A loop phenylalanine, flanked by a lysine and a pair of isoleucines, marked the binding site on the molybdopterin synthase sulfur carrier subunit from an unclassified Candidatus Bathyarchaeota. The binder was an antibody Fv, numbered here sequentially along each chain. All structures and binding effects described were computed, and none was observed in an experiment.

Target: MINVTVKFFTTLREITGTRERTIEIGEETMVEEVLDKLREEYGKAFEEYVYEKDGKQLSSGLQFLVDGRNIFTISGQKTKLSQNSVLAIIPPIEGGFTA

Starting Fv: VH: QVQLVQSGAEVKKPGSSVKVSCKASGGTSNNYLVGWVRQAPGQGLEWVGSVIADYGTTNYARKFQGRVTITADKSSNIAYMELTSLRFEDTAVYYCARTKYYGTEDVGYMFDTEKEVWGQGTTVTVSS VL: QSALTQPPSASGSPGQSVTISCTGTYNDVGGYIDVSWYQQHAGKVPKLMIFENSYRASGVPDRFSGSKSGNTASLTVSGLQAEDEADYYCSSQNHKNGASVFGGGTKLTVL

A model of the two together, with the target as the first chain:
């Protein structure tokens, strides 16, 4: 068993009621399995925000980072997690200071 | 738990330079920003600038551009702020603060500000 | 002067509520900007009280609350206690590069 932390920001904090969640999972667990576990726990609001309408593809408006790396530069949803990995789900960061 | 320890107090003459160090201990050191904030005697907090440690990307308050250099050495886990052409009004306590971030340079950053850490401060006195 | 405007002082009696304002521009406060609030007692390092506009830092009592409306952020301290007497600073930080700015500070006096 390993511990993985999922970081939530903005809307996901409202949906989950927390800024982060530490989950105990099996070794060799992938991002998709962690997201499935969270979907089951937090329900439809989580699913509708994190997934596209097909319930399978991840929302193109979000960025999913494992230990600072975009999962699509690794193995996408099949990206493996290790002890103390951090999965950060980054909301759209648009309209900062400049136009 | 990360702790920041800054270098000791400095007494400098006008026109000289000072380099303050900020060493982090007690945590892993990736994906963080080190900011520098100063406070002159009896005055408020003033942001000097920052460095994104992983990229070396800096941002300086306009007031300090041209006189300040902020760097981070990831191998030693030490950040530095160097201020040149010192003036009497540069007399202040200089703090470093470290904040973990999530995101990338091309996407933008979400800062984990709740867990930011401040150093103890370094007094720099500029006098003749 | 500071890009963020705070009243230089505020006061209240024990048990009352006090609100400290922090006004800037759209680019400094009103837009997609993280506003934080710091408490500083004399001779001490500033302590984070509020982050991301309205979240309380760990260990901060719920009588401290933050909010943002338009180009003004506000720190409200309810149920004032003697130990709340301190200087309070707002700061803003953008998401593009982490650039920051502080307000001029507000000295809070508990009467």

At the start, heavy-chain CDR-H3 covered target F9 and its neighbours, while the light chain reached target R13, R19 and I93. Each mutant was compared with its parent, the best design up to that point.

Compared with the parent, the mutant carrying heavy-chain G103W + light-chain E52Y showed a large loss of predicted affinity. The CDR-H3 glycine had grazed target L65 and I90, and the CDR-L2 glutamate had formed a salt bridge with target R13. The mutant could not be placed reliably; added bulk or lost charge could each have been responsible.

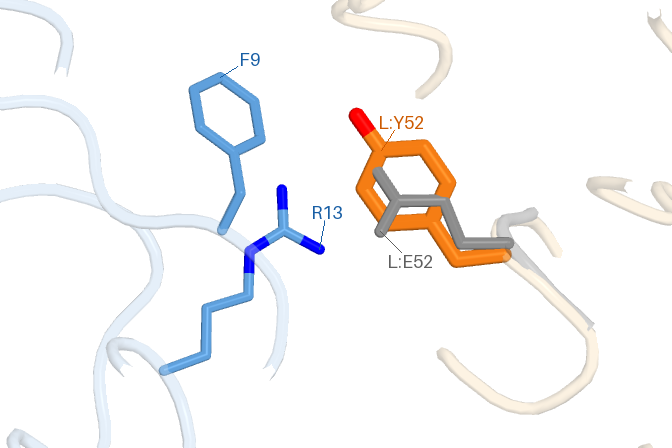
Light-chain E52Y, laid onto the parent's pose, near target F9 and R13, with the old side chain gray, the new one orange and target residues blue, as in all close-ups. The close-ups each come from a single predicted structure, whose polar contacts are dashed; the text follows the consensus of the predictions, so the two can differ.

Given heavy-chain G103R alone, predicted binding dropped sharply. No dependable pose remained, suggesting that a long, charged side chain did not suit the spot beside the hydrophobic target L65 and I90.

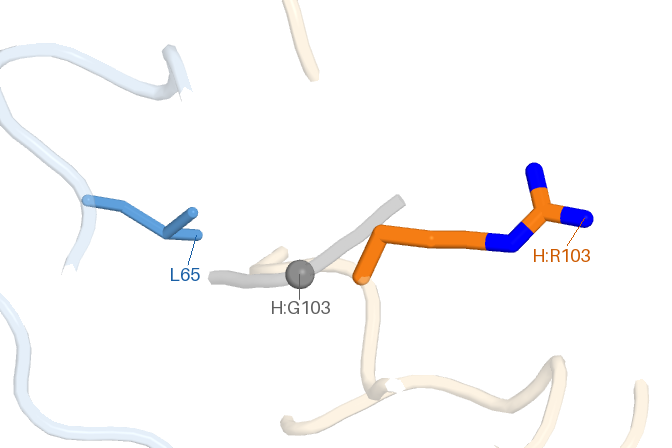
Heavy-chain G103R near target L65.

For heavy-chain M110T + light-chain N94L, the computed outcome was strongly negative. The methionine had lain against target F9, I90, P91 and I93, whereas the CDR-L3 asparagine had no lasting contact. The mutant's pose was uncertain. A short, polar threonine probably could not cover that hydrophobic patch, though it was not tested alone.

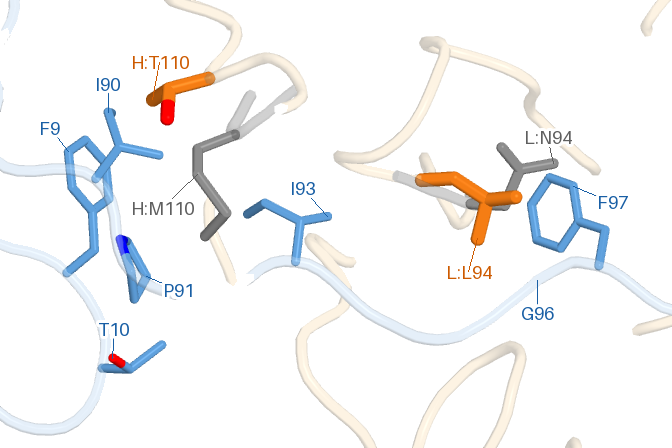
Heavy-chain M110T + light-chain N94L with target F9, I90, P91 and I93.

Grafting heavy-chain Y102S + T104V onto the parent greatly loosened its predicted grip. The tyrosine had rested on target K7, F9 and A88, and the threonine had only brushed target G68. With no trustworthy pose to inspect, loss of the aromatic ring was the likelier, but unproven, cause.

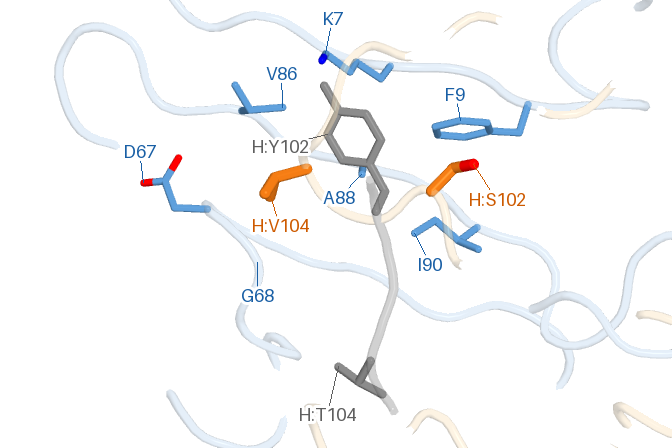
Heavy-chain Y102S + T104V with target K7, F9, G68 and A88.

As for heavy-chain G103P, the binder was predicted to bind far worse. Its position on the target became unclear. Proline is compact but restricts the backbone, so the loop may have needed glycine's conformational freedom as well as its small size.

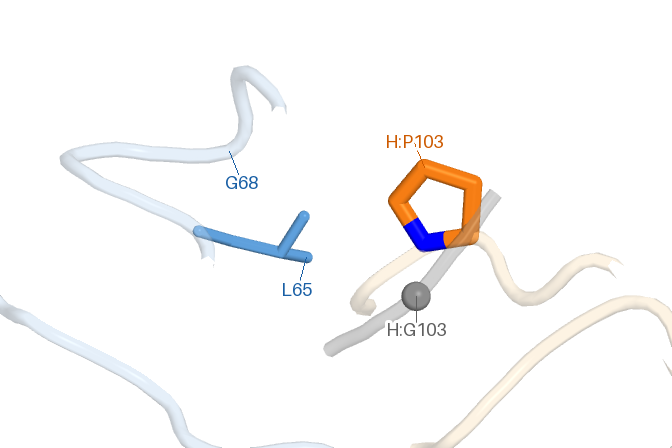
Heavy-chain G103P near target L65 and G68.

With heavy-chain V107E + light-chain Y55F, the modelled complex weakened. The valine had touched target Q63, and the CDR-L2 tyrosine had leaned on target R13. No convincing pose emerged to distinguish the cost of a new charge from that of a missing hydroxyl.

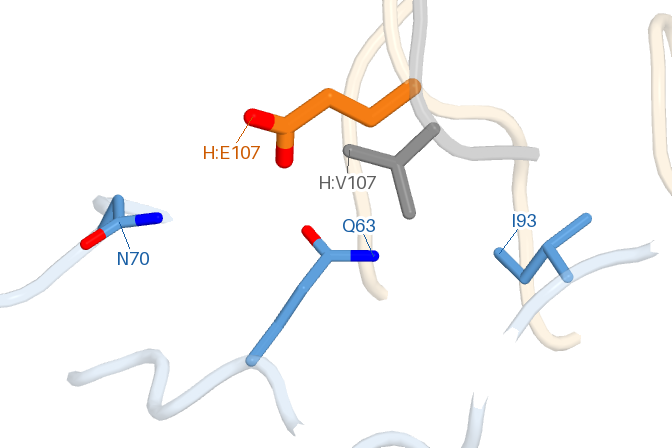
Heavy-chain V107E near target Q63, N70 and I93.

Relative to the parent, heavy-chain K115R + light-chain Y32P showed little change in predicted affinity. Like the lysine, the arginine paired with target E20 while sitting near the positive target K7. In CDR-L1, proline traded the tyrosine's contact with target I93 for target E94 and G95. Neither replacement was kept.

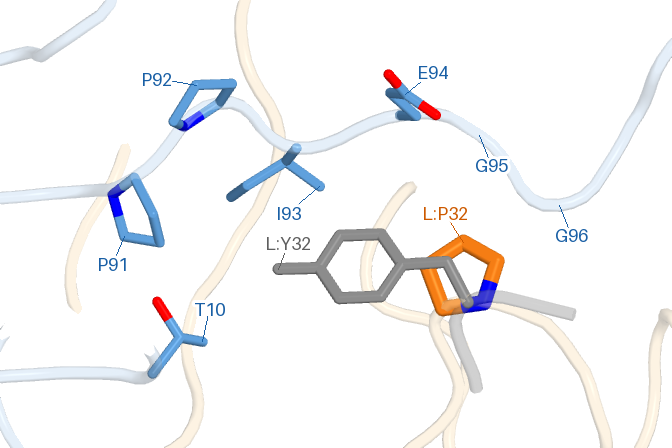
Light-chain Y32P near target I93, E94 and G95.

Given heavy-chain G108D + light-chain I33D, predicted binding fell steeply. The glycine had just reached target I93, and the isoleucine had made no regular target contact. The mutant had no reliable pose, and the old contacts explained little, though either aspartate might have disturbed its own loop.

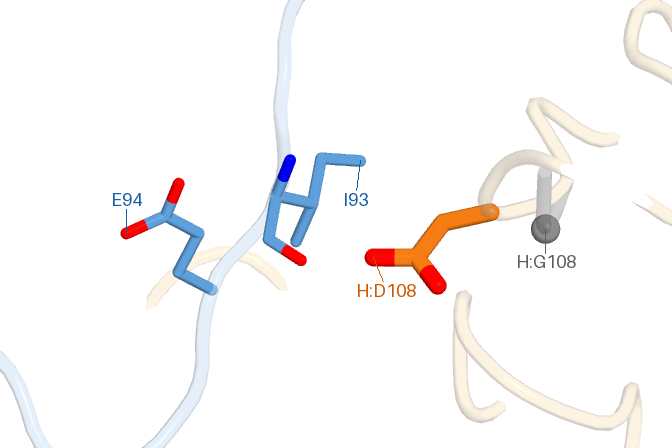
Heavy-chain G108D near target I93 and E94.

The computed result of heavy-chain G103L + light-chain D28G was strongly unfavorable. The aspartate had not engaged the target, and the mutant could not be positioned with confidence. Although leucine matched the chemistry of target L65 and I90, the result was consistent with a need for glycine at heavy-chain 103.

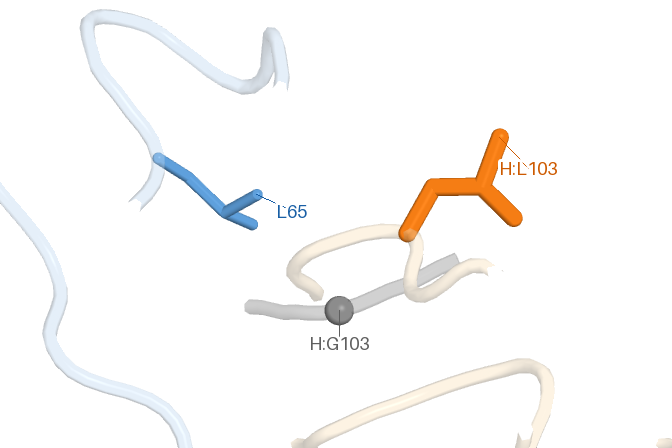
Heavy-chain G103L near target L65.

Putting heavy-chain G103R + K115R into the parent slackened its predicted hold considerably. Again no clear pose formed. G103R had done the same alone, while K115R had been tolerated in another pair, so the glycine replacement was the probable cause.

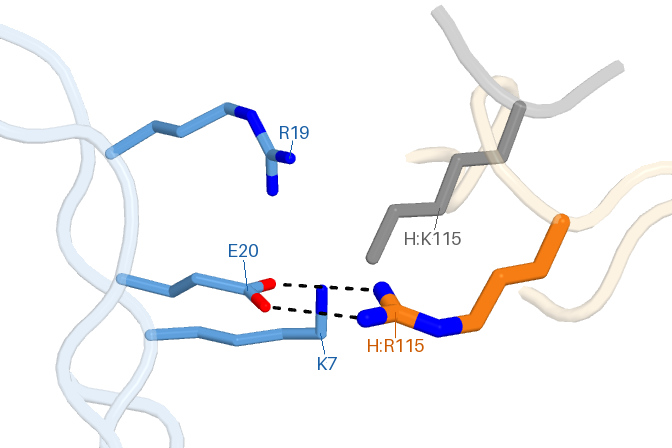
Heavy-chain K115R near target K7, R19 and E20.

With light-chain Y32K + A99S, the binder was predicted to bind better. Light-chain 32 left target I93 to lie against target T98 in the C-terminal tail, making hydrogen bonds that included one between the two backbones. Heavy-chain M110 also reached target T98, and light-chain H95 formed a backbone hydrogen bond with target G96. The CDR-L3 serine made no steady contact. Securing the tail plausibly explained the gain, and this double mutant became the parent.

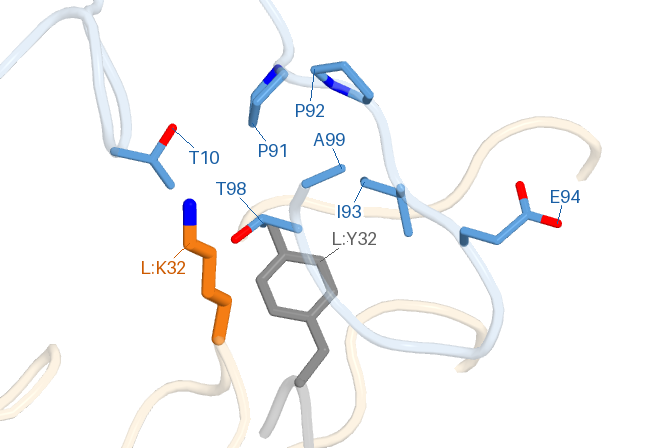
Light-chain Y32K near target I93, E94 and T98.

Owing to heavy-chain G103S + Y109F, the predicted complex weakened greatly. The serine pressed on target I90, and the phenylalanine skimmed target I93 as the tyrosine had. Elsewhere, heavy-chain M110 lost target T98, heavy-chain D112 lost a salt bridge to target R19, and light-chain Y26 lost target F97. Even a small side chain at heavy-chain 103 may have unsettled the loop, although Y109F could have contributed.

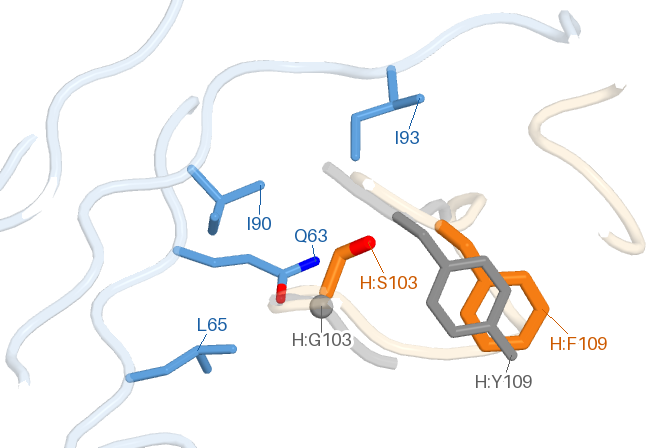
Heavy-chain G103S + Y109F with target L65, I90 and I93.

Against the parent, the mutant carrying light-chain K32Y + Y55F lost predicted affinity. The restored tyrosine lay on target T10 and I93, and the hydrogen bonds to target T98 and G96 disappeared. The phenylalanine kept target R19 but not R13. Heavy-chain Y102 picked up target V86, which apparently did not make up for releasing the tail.

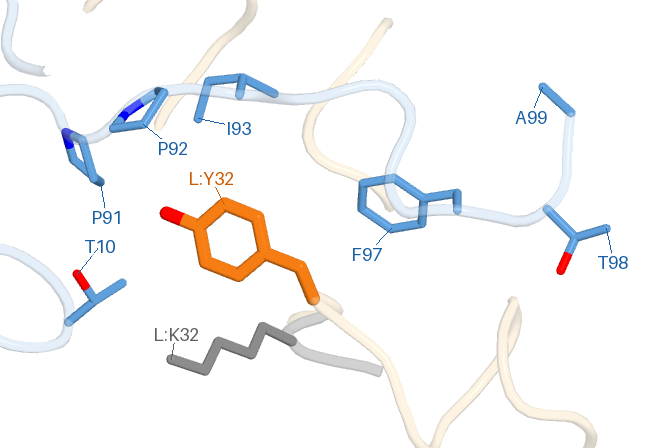
Light-chain K32Y near target T10, I93, F97 and T98.

Given light-chain F51E + Y55T, predicted binding rose. The framework phenylalanine had merely rested on target R19, whereas glutamate formed salt bridges with both target R13 and R19, a natural match for these two arginines. The threonine kept only the target R19 contact. Light-chain R56 gained a backbone hydrogen bond to that arginine, while heavy-chain D112 lost its salt bridge to it. Charge pairing was the likely benefit, and both replacements were carried forward.

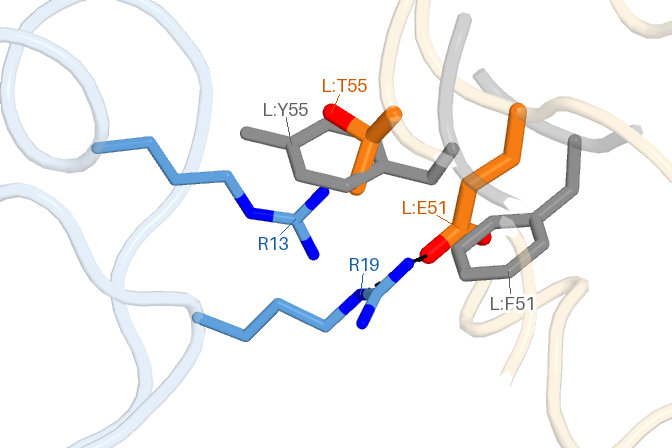
Light-chain F51E + Y55T with target R13 and R19.

For heavy-chain M110Y + E114D, the computed outcome was negative. The tyrosine kept target F9, I90 and P91, added T10, I93 and a hydrogen bond to the P92 backbone, but lost T98. The aspartate preserved the salt bridge to target R19. The contacts did not clearly explain the decline; a rigid ring may have fitted less comfortably than flexible methionine.

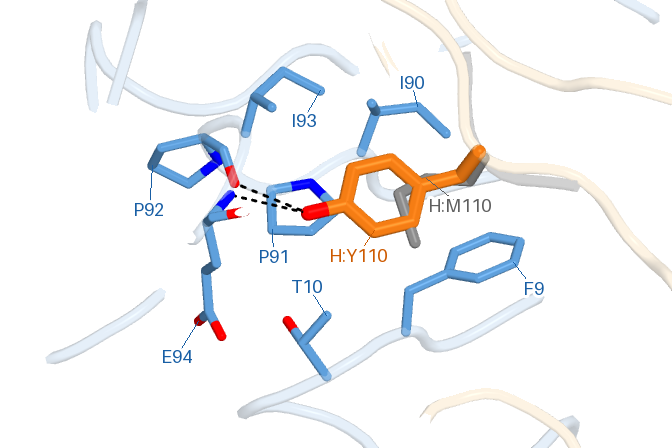
Heavy-chain M110Y with target F9, T10, I90, P91, P92 and I93.

Introducing heavy-chain K115N tightened the predicted grip. In this parent, the lysine sat near target K7 and no longer paired with target E20. The asparagine made no persistent contact, so the gain most likely came from removing repulsion between like charges. This mutant became the parent.

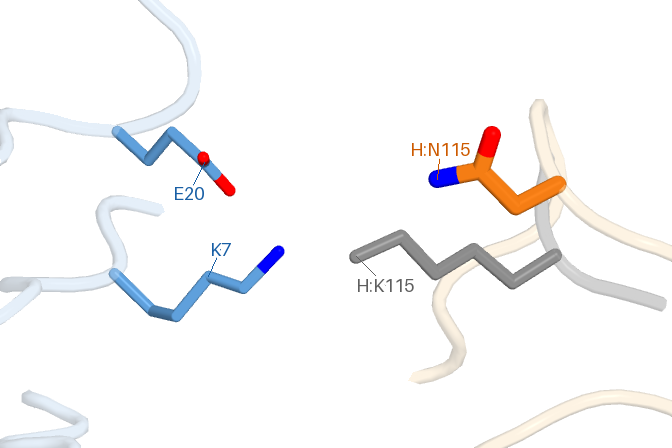
Heavy-chain K115N near target K7 and E20.

As for light-chain K32G + T55W, predicted binding ended up better. The lysine had by then been resting on target F97; glycine made backbone hydrogen bonds with target T98, showing that these needed no side chain. Where the threonine had scarcely met target R19, tryptophan spread across target R13, G17, T18 and R19, with a backbone hydrogen bond to the last. Its broad ring suited the arginines' flat, charged ends. Light-chain N27 gained target F97, and light-chain K96 lost target I93. Both replacements were kept, their separate shares unknown.

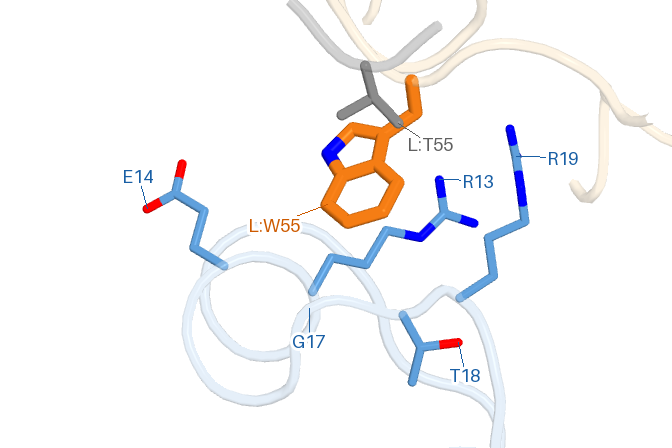
Light-chain T55W with target R13, G17, T18 and R19.

Owing to heavy-chain D112L, the modelled complex weakened substantially. Leucine gave up the salt bridge with target K7 for contact with target F9. The pose shifted, and both heavy-chain M110 and light-chain G32 lost target T98, despite small gains at target V86 and I93. The aspartate had apparently helped hold the whole Fv in register.

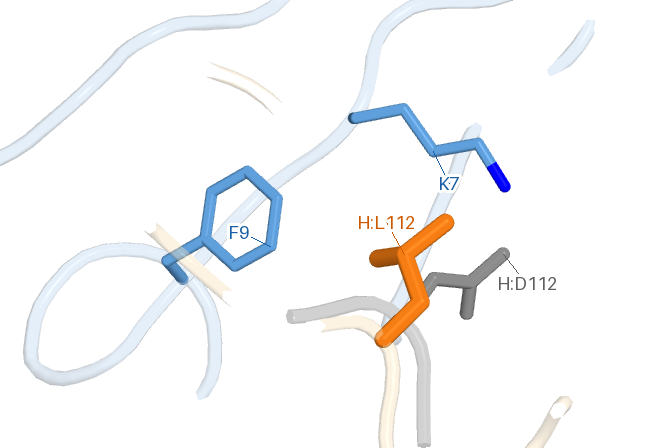
Heavy-chain D112L with target K7 and F9.

The best design overall carried heavy-chain K115N and light-chain Y32G + F51E + Y55W + A99S. It was predicted to bind far better than the starting Fv, with a confidently modelled interface.

Final Fv: VH: QVQLVQSGAEVKKPGSSVKVSCKASGGTSNNYLVGWVRQAPGQGLEWVGSVIADYGTTNYARKFQGRVTITADKSSNIAYMELTSLRFEDTAVYYCARTKYYGTEDVGYMFDTENEVWGQGTTVTVSS VL: QSALTQPPSASGSPGQSVTISCTGTYNDVGGGIDVSWYQQHAGKVPKLMIEENSWRASGVPDRFSGSKSGNTASLTVSGLQAEDEADYYCSSQNHKNGSSVFGGGTKLTVL

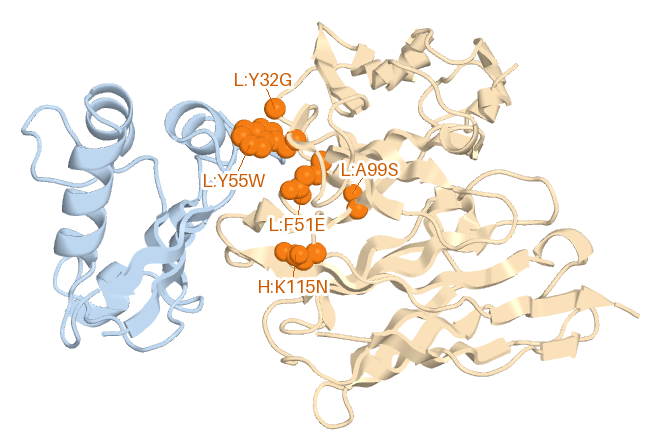
The final complex, with the target pale blue, the binder pale orange and side chains that differ from the start as orange spheres.

Taken together, the predictions favored an aromatic ring at heavy-chain 102 and a flexible hydrophobic side chain at heavy-chain 110 over the patch around target F9. Near target K7, they favored an acid at heavy-chain 112 and a neutral residue at heavy-chain 115. Target R13 and R19 were best met by acids at light-chain 51 and 52 and heavy-chain 114, with tryptophan at light-chain 55. The target's tail, from G96 to T98, was held through backbone hydrogen bonds from light-chain G32 and H95. Several of these preferences rested on paired replacements.

The predictions argued against replacing glycine at heavy-chain 103, shrinking heavy-chain 102 or 110, returning tyrosine to light-chain 32, placing positive charge beside target K7, or trading the salt bridge to that lysine for hydrophobic contact.